User: The target is the polymorphic toxin type 30 domain-containing protein from Streptomyces, and the binder is a 94-residue minibinder.
Target sequence: MTNPHAWADPLGLAPCPSRVEGGGWDVRGRNPLDIVPGDAEMRTLKPDPNGGAQKGVEYKWQDSETGNTVRLRVHDKDGTAPPGSNAANGGIYRLSIGGRYQDEAGNLYHRQVHNPNSPNYNDNAAHATHIPWPTQFPLPY
Starting binder, the first template: MKKMDLISKVRVSPQFIKMMRFMDENAEYFLSREDYEEAAEEFEDLLQRIFEEKERKGLSDEEFQRRLEKESREFKRELERELERNRRERERQQ

This is the structural model for those sequences.
Amino acid sequence: MTNPHAWADPLGLAPCPSRVEGGGWDVRGRNPLDIVPGDAEMRTLKPDPNGGAQKGVEYKWQDSETGNTVRLRVHDKDGTAPPGSNAANGGIYRLSIGGRYQDEAGNLYHRQVHNPNSPNYNDNAAHATHIPWPTQFPLPY
Amino acid sequence: MKKMDLISKVRVSPQFIKMMRFMDENAEYFLSREDYEEAAEEFEDLLQRIFEEKERKGLSDEEFQRRLEKESREFKRELERELERNRRERERQQ
Repeated sequence: MTNPHAWADPLGLAPCPSRVEGGGWDVRGRNPLDIVPGDAEMRTLKPDPNGGAQKGVEYKWQDSETGNTVRLRVHDKDGTAPPGSNAANGGIYRLSIGGRYQDEAGNLYHRQVHNPNSPNYNDNAAHATHIPWPTQFPLPY
Repeated sequence: MKKMDLISKVRVSPQFIKMMRFMDENAEYFLSREDYEEAAEEFEDLLQRIFEEKERKGLSDEEFQRRLEKESREFKRELERELERNRRERERQQ
């Protein structure tokens, strides 16, 4: 890459999302796809046979600085999600880094924050890590 | 070293195969399909980090195998606790 501004040039109006302490990205007000490198592995998510999400994609790559695997998973409304949840109300994305999930600001939480049987249970974090897809940006699926 | 080459090595490793067999034998005690997939992904990510460290830092074969065994055993122990909590709660509700 001979011109680093080329990867930021669609953003001549805005820089790439910032990394925060802990390794997450602050993606508030941003297209979450802005963090996905061009060589990320992409796969289509299978429709949930029990009536959950029917469309989605996952991007997967390695963070070159830490070696952590990063996954951005985007899917449509999940009809089986708890009432009142973001996933029950519309398409959402989840962003995981080294097996932990971030909120929109980049704070990282244990994967079991949604499990009431877990010592890591944290309902607010479970809600915050299922992030509504920002409607101003096109869906990747 | 290509990223795809390391991922392929992880997925055929004895530690990964053994863990996936354990998880398949205990699939009913995961809260959901998503929980199963997330645990599998977390384990894959753990192994991938160790493989990457060996390649990048030149761990000896002995240190590499010791790390793989230790980290896999610790992961399994924590997963067993998670699945046992789920099992106990399911039986309490029945």
The structures here are computed models, and whether a swap helps, hurts or does nothing for binding is likewise a computed judgement, not a measurement. Take A39W first, on helix 3 of the binder. Does the binder bind the target better with it?

Model: No, binding is predicted to be worse. In the template, the binder's Ala39 only just comes near the target's Arg111. Trp39 lies against Arg111 and Gln112, but the binder's Glu82 loses its salt bridge with Arg111 and its H-bond to Gln112. Arg33 and Glu37 pick up contacts with Asp48 and Arg73, which don't seem to make up for that. A likely reason is bulk: the large ring takes up space beside Arg111 that Glu82 was using. The template stays as it was.

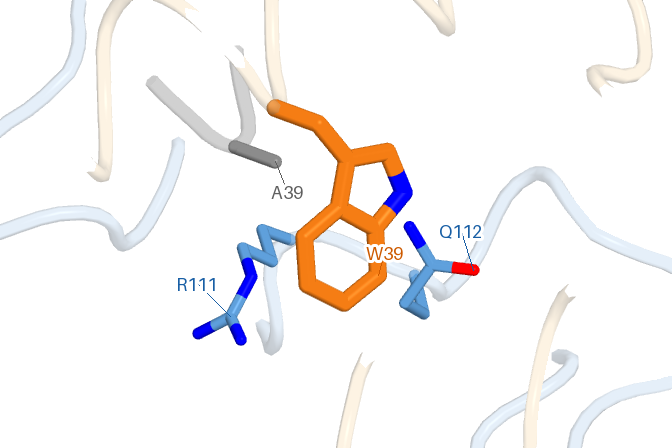
A39W in close-up, with the old side chain in gray, the new one in orange and the target's Arg111 and Gln112 in blue. Dashes in these pictures mark polar contacts in a single prediction; the description keeps to bonds found in a majority of the models.

User: Next is E82R, on helix 4. I'm worried it might wreck binding. Should I be?

Model: Yes, binding is predicted to worsen by a wide margin. Glu82 forms a salt bridge with the target's Arg111 and an H-bond to Gln112. Arg82 still reaches Gln112, but the salt bridge is gone. The modelled pose also shifts: the binder's Glu41 lets go of Arg43, and Arg85 loses Asn117 and Pro119. The probable cause is charge, since the swap puts a positive side chain where a negative one was paired with an arginine. The template is unchanged.

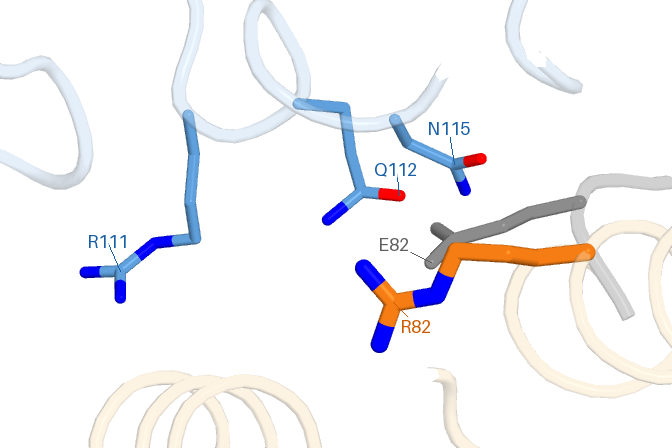
E82R in close-up, with the target's Arg111, Gln112 and Asn115.

User: Does E38F, on helix 3, impair binding of this binder to the target?

Model: No; binding is predicted to stay about as it was. Glu38 forms a salt bridge with the target's Arg94 and lies against Tyr101. Phe38 gives up the salt bridge, keeps Tyr101 and adds contacts with Gly99 and Arg111. The inference is that the wider contact of an aromatic ring roughly pays for the lost charge pair. With no predicted gain, the swap isn't carried forward.

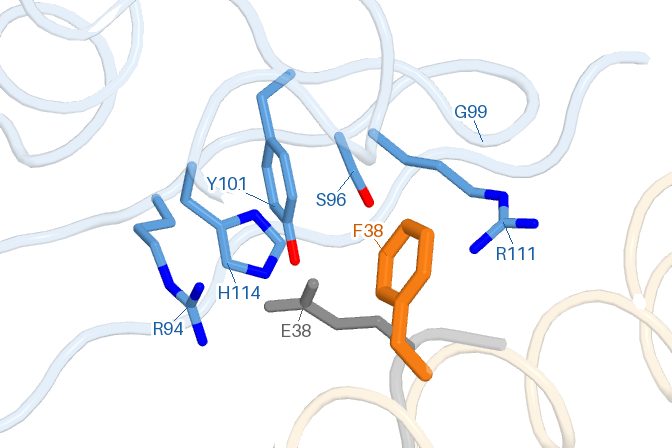
E38F in close-up, with target residues including Arg94, Gly99, Tyr101 and Arg111.

User: True or false: D35Q, also on helix 3, makes the binder a weaker binder of the target.

Model: True, it is predicted to become much weaker. Asp35 H-bonds to the target's Gln112 and His114. With Gln35 the model doesn't settle on a placement that can be trusted, so there are no new contacts to read. Gln can still form H-bonds, so the trouble may lie in its lost negative charge or its extra length; this candidate can't say which. The template keeps Asp35.

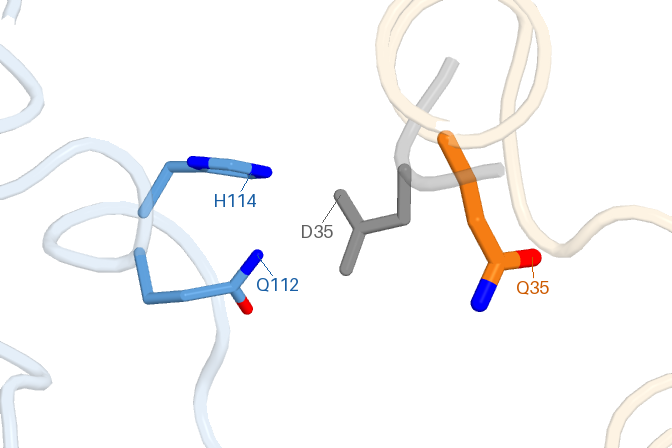
D35Q in close-up, with the target's Gln112 and His114.

User: Now N86S, on helix 4. Does the binder bind the target better with it?

Model: No, much worse, by prediction. Asn86 H-bonds to two target residues, Asn115 and Asn117. The model finds no reliable placement for the Ser86 candidate, so what replaces those bonds is unknown. Ser is polar too, but shorter, and it may not be able to serve both partners. Asn86 stays in the template.

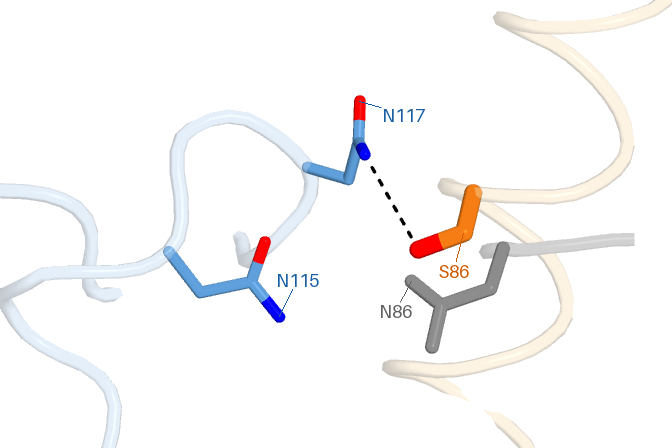
N86S in close-up, with the target's Asn115 and Asn117.

User: I'm worried E41D might wreck binding. It shortens an acid on helix 3. Should I be?

Model: No, it is expected to enhance binding. Glu41 forms salt bridges with the target's Arg43 and Arg73, lies against Arg71 and sits uncomfortably close to Glu58, which is also negative. Asp41 gives up Arg43 but pairs with both Arg71 and Arg73, and Glu58 is still nearby. Elsewhere, the binder's Arg33 now touches Asp48, and Glu34 H-bonds to His130. The shorter acid apparently keeps its charge well placed among the arginines, though the gains elsewhere may matter as much. E41D is carried forward, so the template now has Asp41.

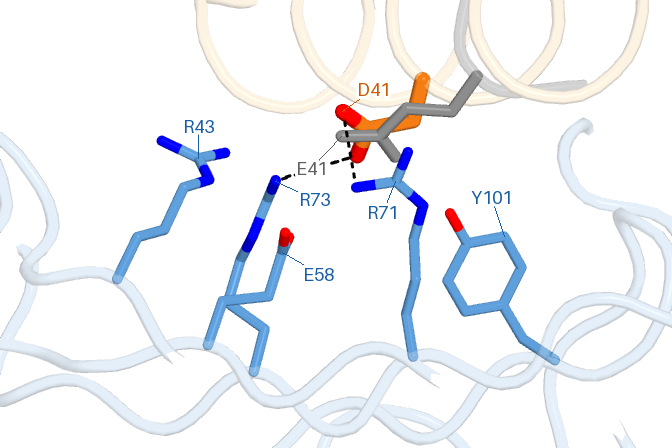
E41D in close-up, with the target's Arg43, Glu58, Arg71, Arg73 and Tyr101.

User: On that new template, does N86L impair binding of this binder to the target?

Model: Yes, binding is predicted to be impaired. Asn86 still H-bonds to Asn115 and Asn117 in this template, while Leu86 has no lasting contact with the target. The pose shifts as well: the binder's Arg33 loses Asp48, and Glu38 trades its salt bridge with Arg94 for one with Arg111 and leaves Tyr101. The simplest inference is that a nonpolar side chain can't replace H-bonds to two asparagines. The template stays put.

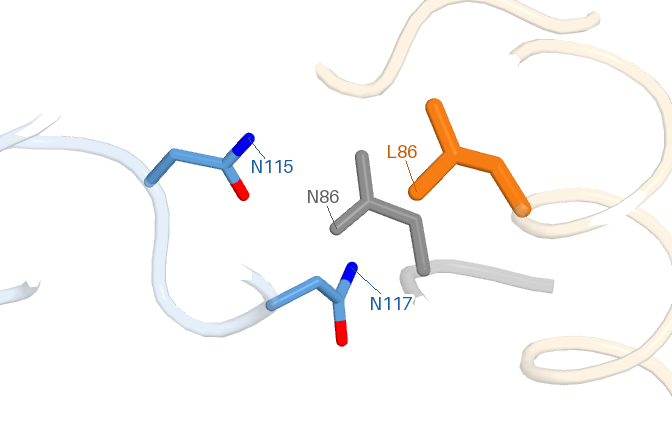
N86L in close-up, with the target's Asn115 and Asn117.

User: True or false: D35T makes the binder a weaker binder of the target.

Model: True, and the predicted loss is large. In the current template, Asp35 forms a salt bridge with the target's Arg111 and H-bonds to Gln112 and His114. Thr35 only rests against His114. The binder's Glu38 gains an H-bond to His114, but on helix 4 Arg85 loses Pro119 and Asn86 loses Asn115. Thr has no charge to offer Arg111, which probably accounts for part of the drop. Asp35 remains.

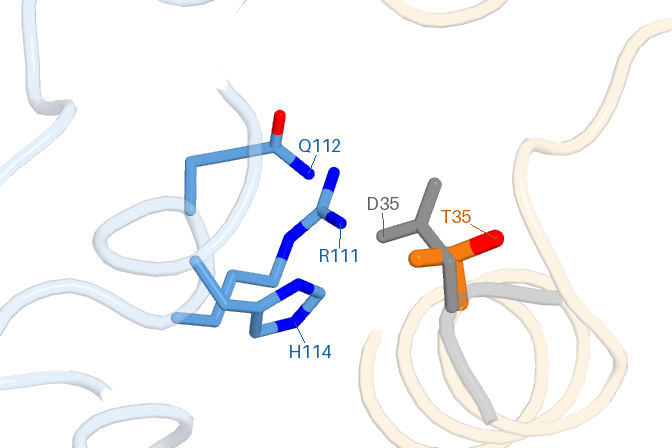
D35T in close-up, with the target's Arg111, Gln112 and His114.

User: Two swaps together now: R33K on helix 3 and N86T on helix 4. Does the binder bind the target better with them?

Model: No, the pair is predicted to be far worse. Arg33 both lies against the target's Asp48 and forms a salt bridge with it; Lys33 keeps only the salt bridge. Asn86 H-bonds to Asn115 and Asn117; Thr86 keeps only Asn117. The binder's Glu82 also loses its H-bond to Gln112. Since the swaps came together, the blame can't be divided, but the half-lost H-bonding at position 86 is a plausible contributor. Neither swap is kept.

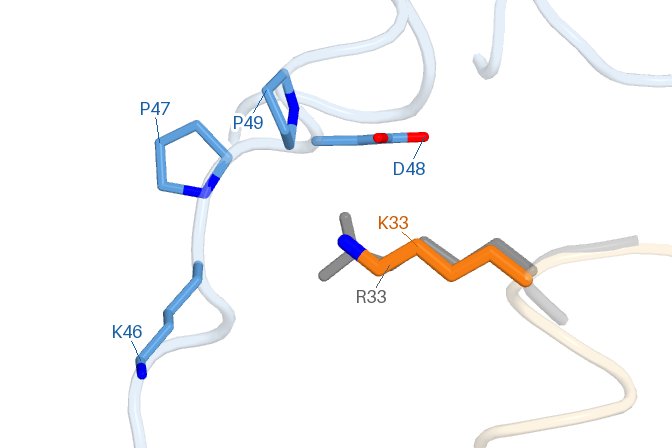
R33K in close-up, with the target's Lys46, Pro47, Asp48 and Pro49.

User: I'm worried E89L, near the end of helix 4, might wreck binding. Should I be?

Model: Yes, to a degree: binding is predicted to worsen, though not drastically. Glu89 lies against the target's Asn117, and Leu89 does the same, so the contacts at this position don't explain the result. The one recorded loss is elsewhere, where the binder's Asp35 gives up its H-bond to Gln112. A nonpolar side chain may simply suit polar Asn117 less well. The template keeps Glu89.

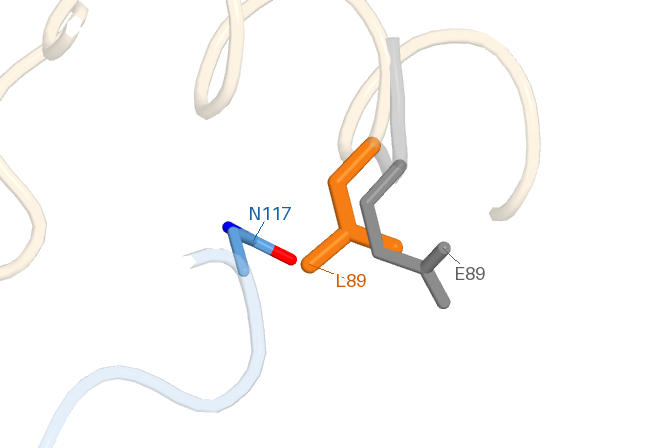
E89L in close-up, with the target's Asn117.

User: Does E89Q, at the same position, impair binding of this binder to the target?

Model: No; the prediction leaves binding essentially intact. Gln89 rests against the target's Asn117 just as Glu89 does, and the binder's Glu38 adds a contact with Arg111. Gln is close to Glu in size and still polar, but uncharged, which suggests that the negative charge isn't essential here. As there is no clear gain, the template doesn't change.

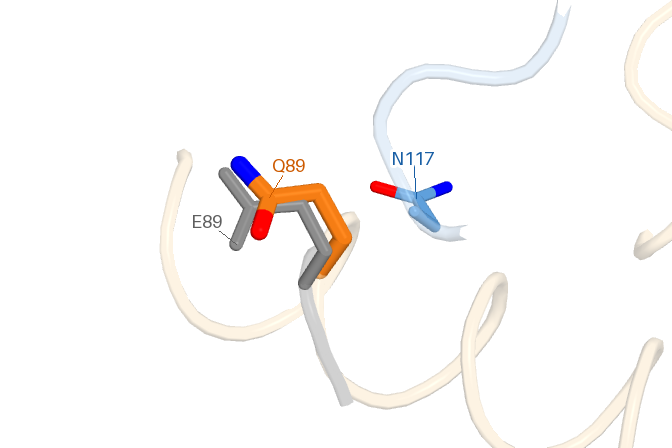
E89Q in close-up, with the target's Asn117.

User: Back to position 82. True or false: E82S makes the binder a weaker binder of the target.

Model: True, it is predicted to become much weaker. Glu82 has its salt bridge with the target's Arg111 and its H-bond to Gln112, whereas Ser82 holds no stable contact with the target. Nearby on helix 4, Arg85 loses Pro119 and Asn86 loses Asn115. Ser is short and uncharged, so it presumably can't reach or pair as Glu does. Glu82 stays.

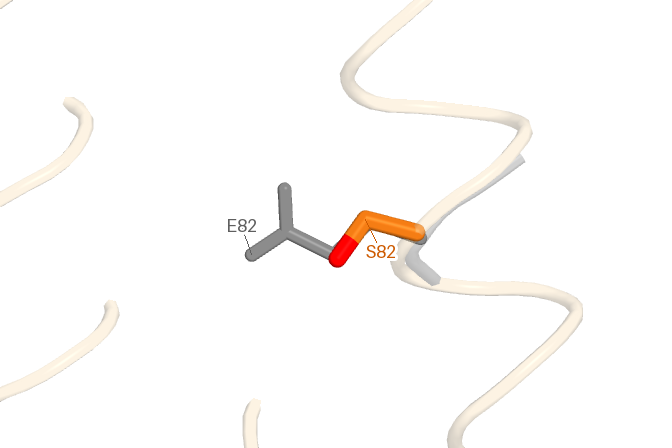
E82S in close-up, with the old binder laid onto the new pose; no target residue is close enough to be drawn.

User: And A39K, on helix 3? Does the binder bind the target better with it?

Model: No, worse, according to the prediction. Ala39 sits at the edge of the target's Arg111, and Lys39 brings a second positive charge up to it. The pose shifts, and the binder loses Leu31's contact with Asn115 along with Glu82's salt bridge to Arg111 and H-bond to Gln112. A new salt bridge from Glu38 to Arg111 doesn't appear to compensate. Repulsion between like charges is the likely reason. Ala39 remains in the template.

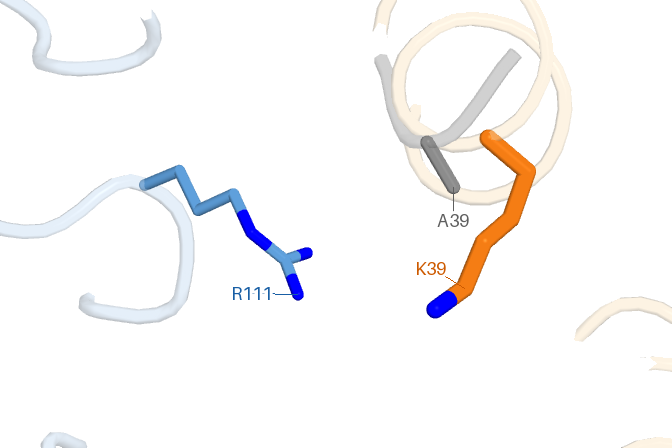
A39K in close-up, with the target's Arg111.

User: I'm worried L79Q, on helix 4, might wreck binding. Should I be?

Model: Yes, a large loss is predicted. Yet Leu79 is only marginally in contact with the target's Arg111, and Gln79 has no steady contact at all, so direct contacts don't explain the size of the drop. The losses are elsewhere in the binder: Arg33 lets go of Asp48, and both Asp35 and Glu82 lose their H-bonds to Gln112. Perhaps Leu79 matters more for holding the binder's own helices together, a role that polar Gln would fill poorly. The template keeps Leu79.

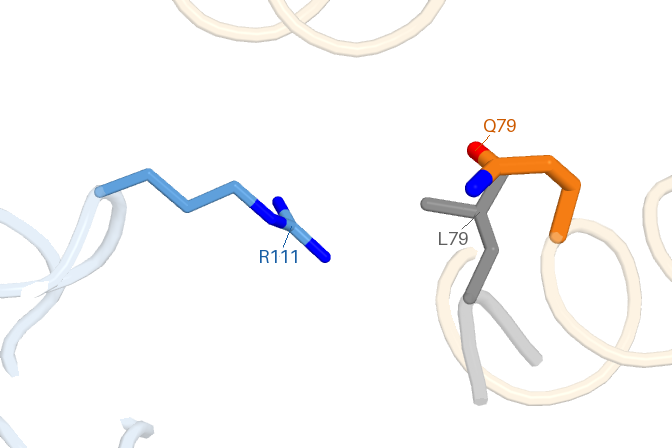
L79Q in close-up, with the target's Arg111.

User: Another pair, both on helix 3: E38A and E52T. Do they impair binding of this binder to the target?

Model: No, together they are predicted to improve it. Glu38 has a salt bridge with the target's Arg94 and touches Tyr101; Ala38 drops the salt bridge but touches Tyr101 and Arg111. Glu52 is only loosely near Gln62, while Thr52 H-bonds to it and lies against it. The binder's Glu34 also moves against Arg94, and Glu42 against Gly99. Thr52's new contacts may be part of the gain, but nothing here separates the two swaps. Both are carried forward, so the template now has Ala38, Asp41 and Thr52.

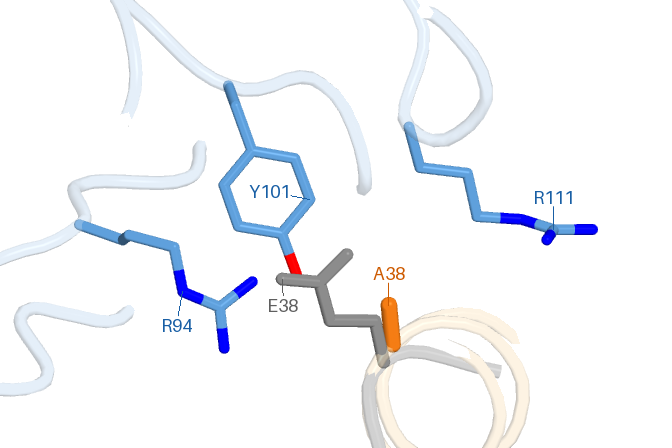
E38A in close-up, with the target's Arg94, Tyr101 and Arg111.

User: True or false: on that template, D45S, on helix 3, makes the binder a weaker binder of the target.

Model: False, it is predicted to become a stronger binder. Asp45 forms a salt bridge with the target's Arg71 and lies against Thr69; Ser45 gives those up and H-bonds to Asn68. The pose shifts, and helix 1 of the binder gains contacts: Lys3 with Thr66, Met4 with Gln62, and Arg11 through an H-bond to Gln62. The cost is two salt bridges to the target, Lys3 with Asp39 and Arg33 with Asp48. The inference is that the fuller contact along helix 1 outweighs the lost charge pairs. D45S joins the template.

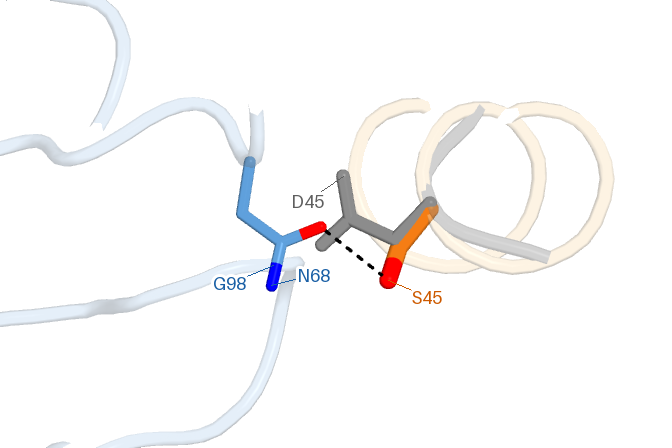
D45S in close-up, with the old binder laid onto the new pose and the target's Asn68 and Gly98.

User: One more pair, K3E on helix 1 and E42R on helix 3. Does the binder bind the target better with them?

Model: No, far worse, by prediction. Lys3's side chain H-bonds to the backbone of the target's Ser64 and Glu65, and Glu42 forms a salt bridge with Arg111. The model gives no dependable placement for either new side chain. Both swaps reverse a charge, setting Glu3 near the target's Glu65 and Arg42 near Arg111, so repulsion is a reasonable guess at both sites. The two can't be told apart, and neither is kept.

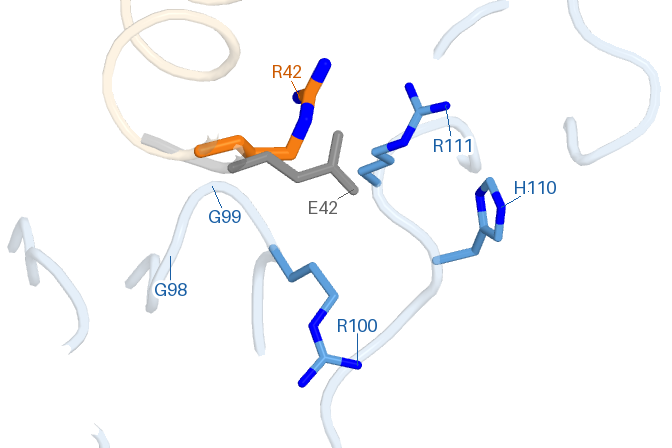
E42R in close-up, with target residues including Gly98, Gly99, His110 and Arg111.

User: So which design is the overall best?

Model: The template as it now stands, with E38A, E41D, D45S and E52T. It is predicted to bind far better than the starting design.
Final binder: MKKMDLISKVRVSPQFIKMMRFMDENAEYFLSREDYEAAADEFESLLQRIFTEKERKGLSDEEFQRRLEKESREFKRELERELERNRRERERQQ

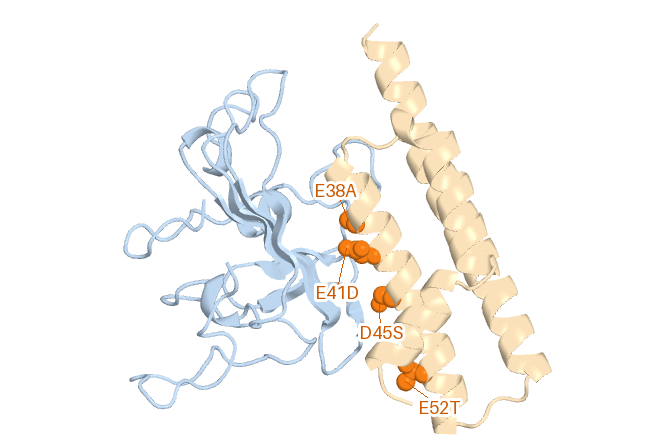
The whole final complex, with the target in pale blue, the binder in pale orange and the side chains that differ from the start as orange spheres.

User: What does this target want from a binder, then?

Model: Above all, the predictions favor negative charge facing its arginines. In the final model, the binder's Glu37 pairs with Arg43, Arg71 and Arg73, Asp41 with Arg71, and Glu42 and Glu82 with Arg111. Position 82 looks demanding: both Arg and Ser are predicted to cost a great deal. Position 41 favors the shorter acid, Asp.

Not every acid is needed, though. At 45, Ser does better than Asp in the model. At 38, Phe holds even with Glu, and Ala belongs to an improved pair. At 89, Gln matches Glu but Leu falls behind, so a polar side chain seems enough.

Around Gln112, His114, Asn115 and Asn117, the target favors well-fitted H-bonding. Asp35 should stay, since Gln and Thr both fare far worse. So should Asn86: Ser and Leu each lose ground, as does Thr in a pair with R33K. Thr52 is promising for Gln62, but it was only tried alongside E38A.

Position 39 is best left small, as both Trp and Lys are predicted to hurt beside Arg111. Leu79 is worth keeping even though it hardly meets the target. On helix 1, Lys3, Met4 and Arg11 suit the stretch from Gln62 to Thr66.

What to avoid is added positive charge near Arg111, bulk at 39, and nonpolar side chains facing the asparagines. Reversing charge at 3 and 42 together is also predicted to be costly, though which of the two matters more is unknown.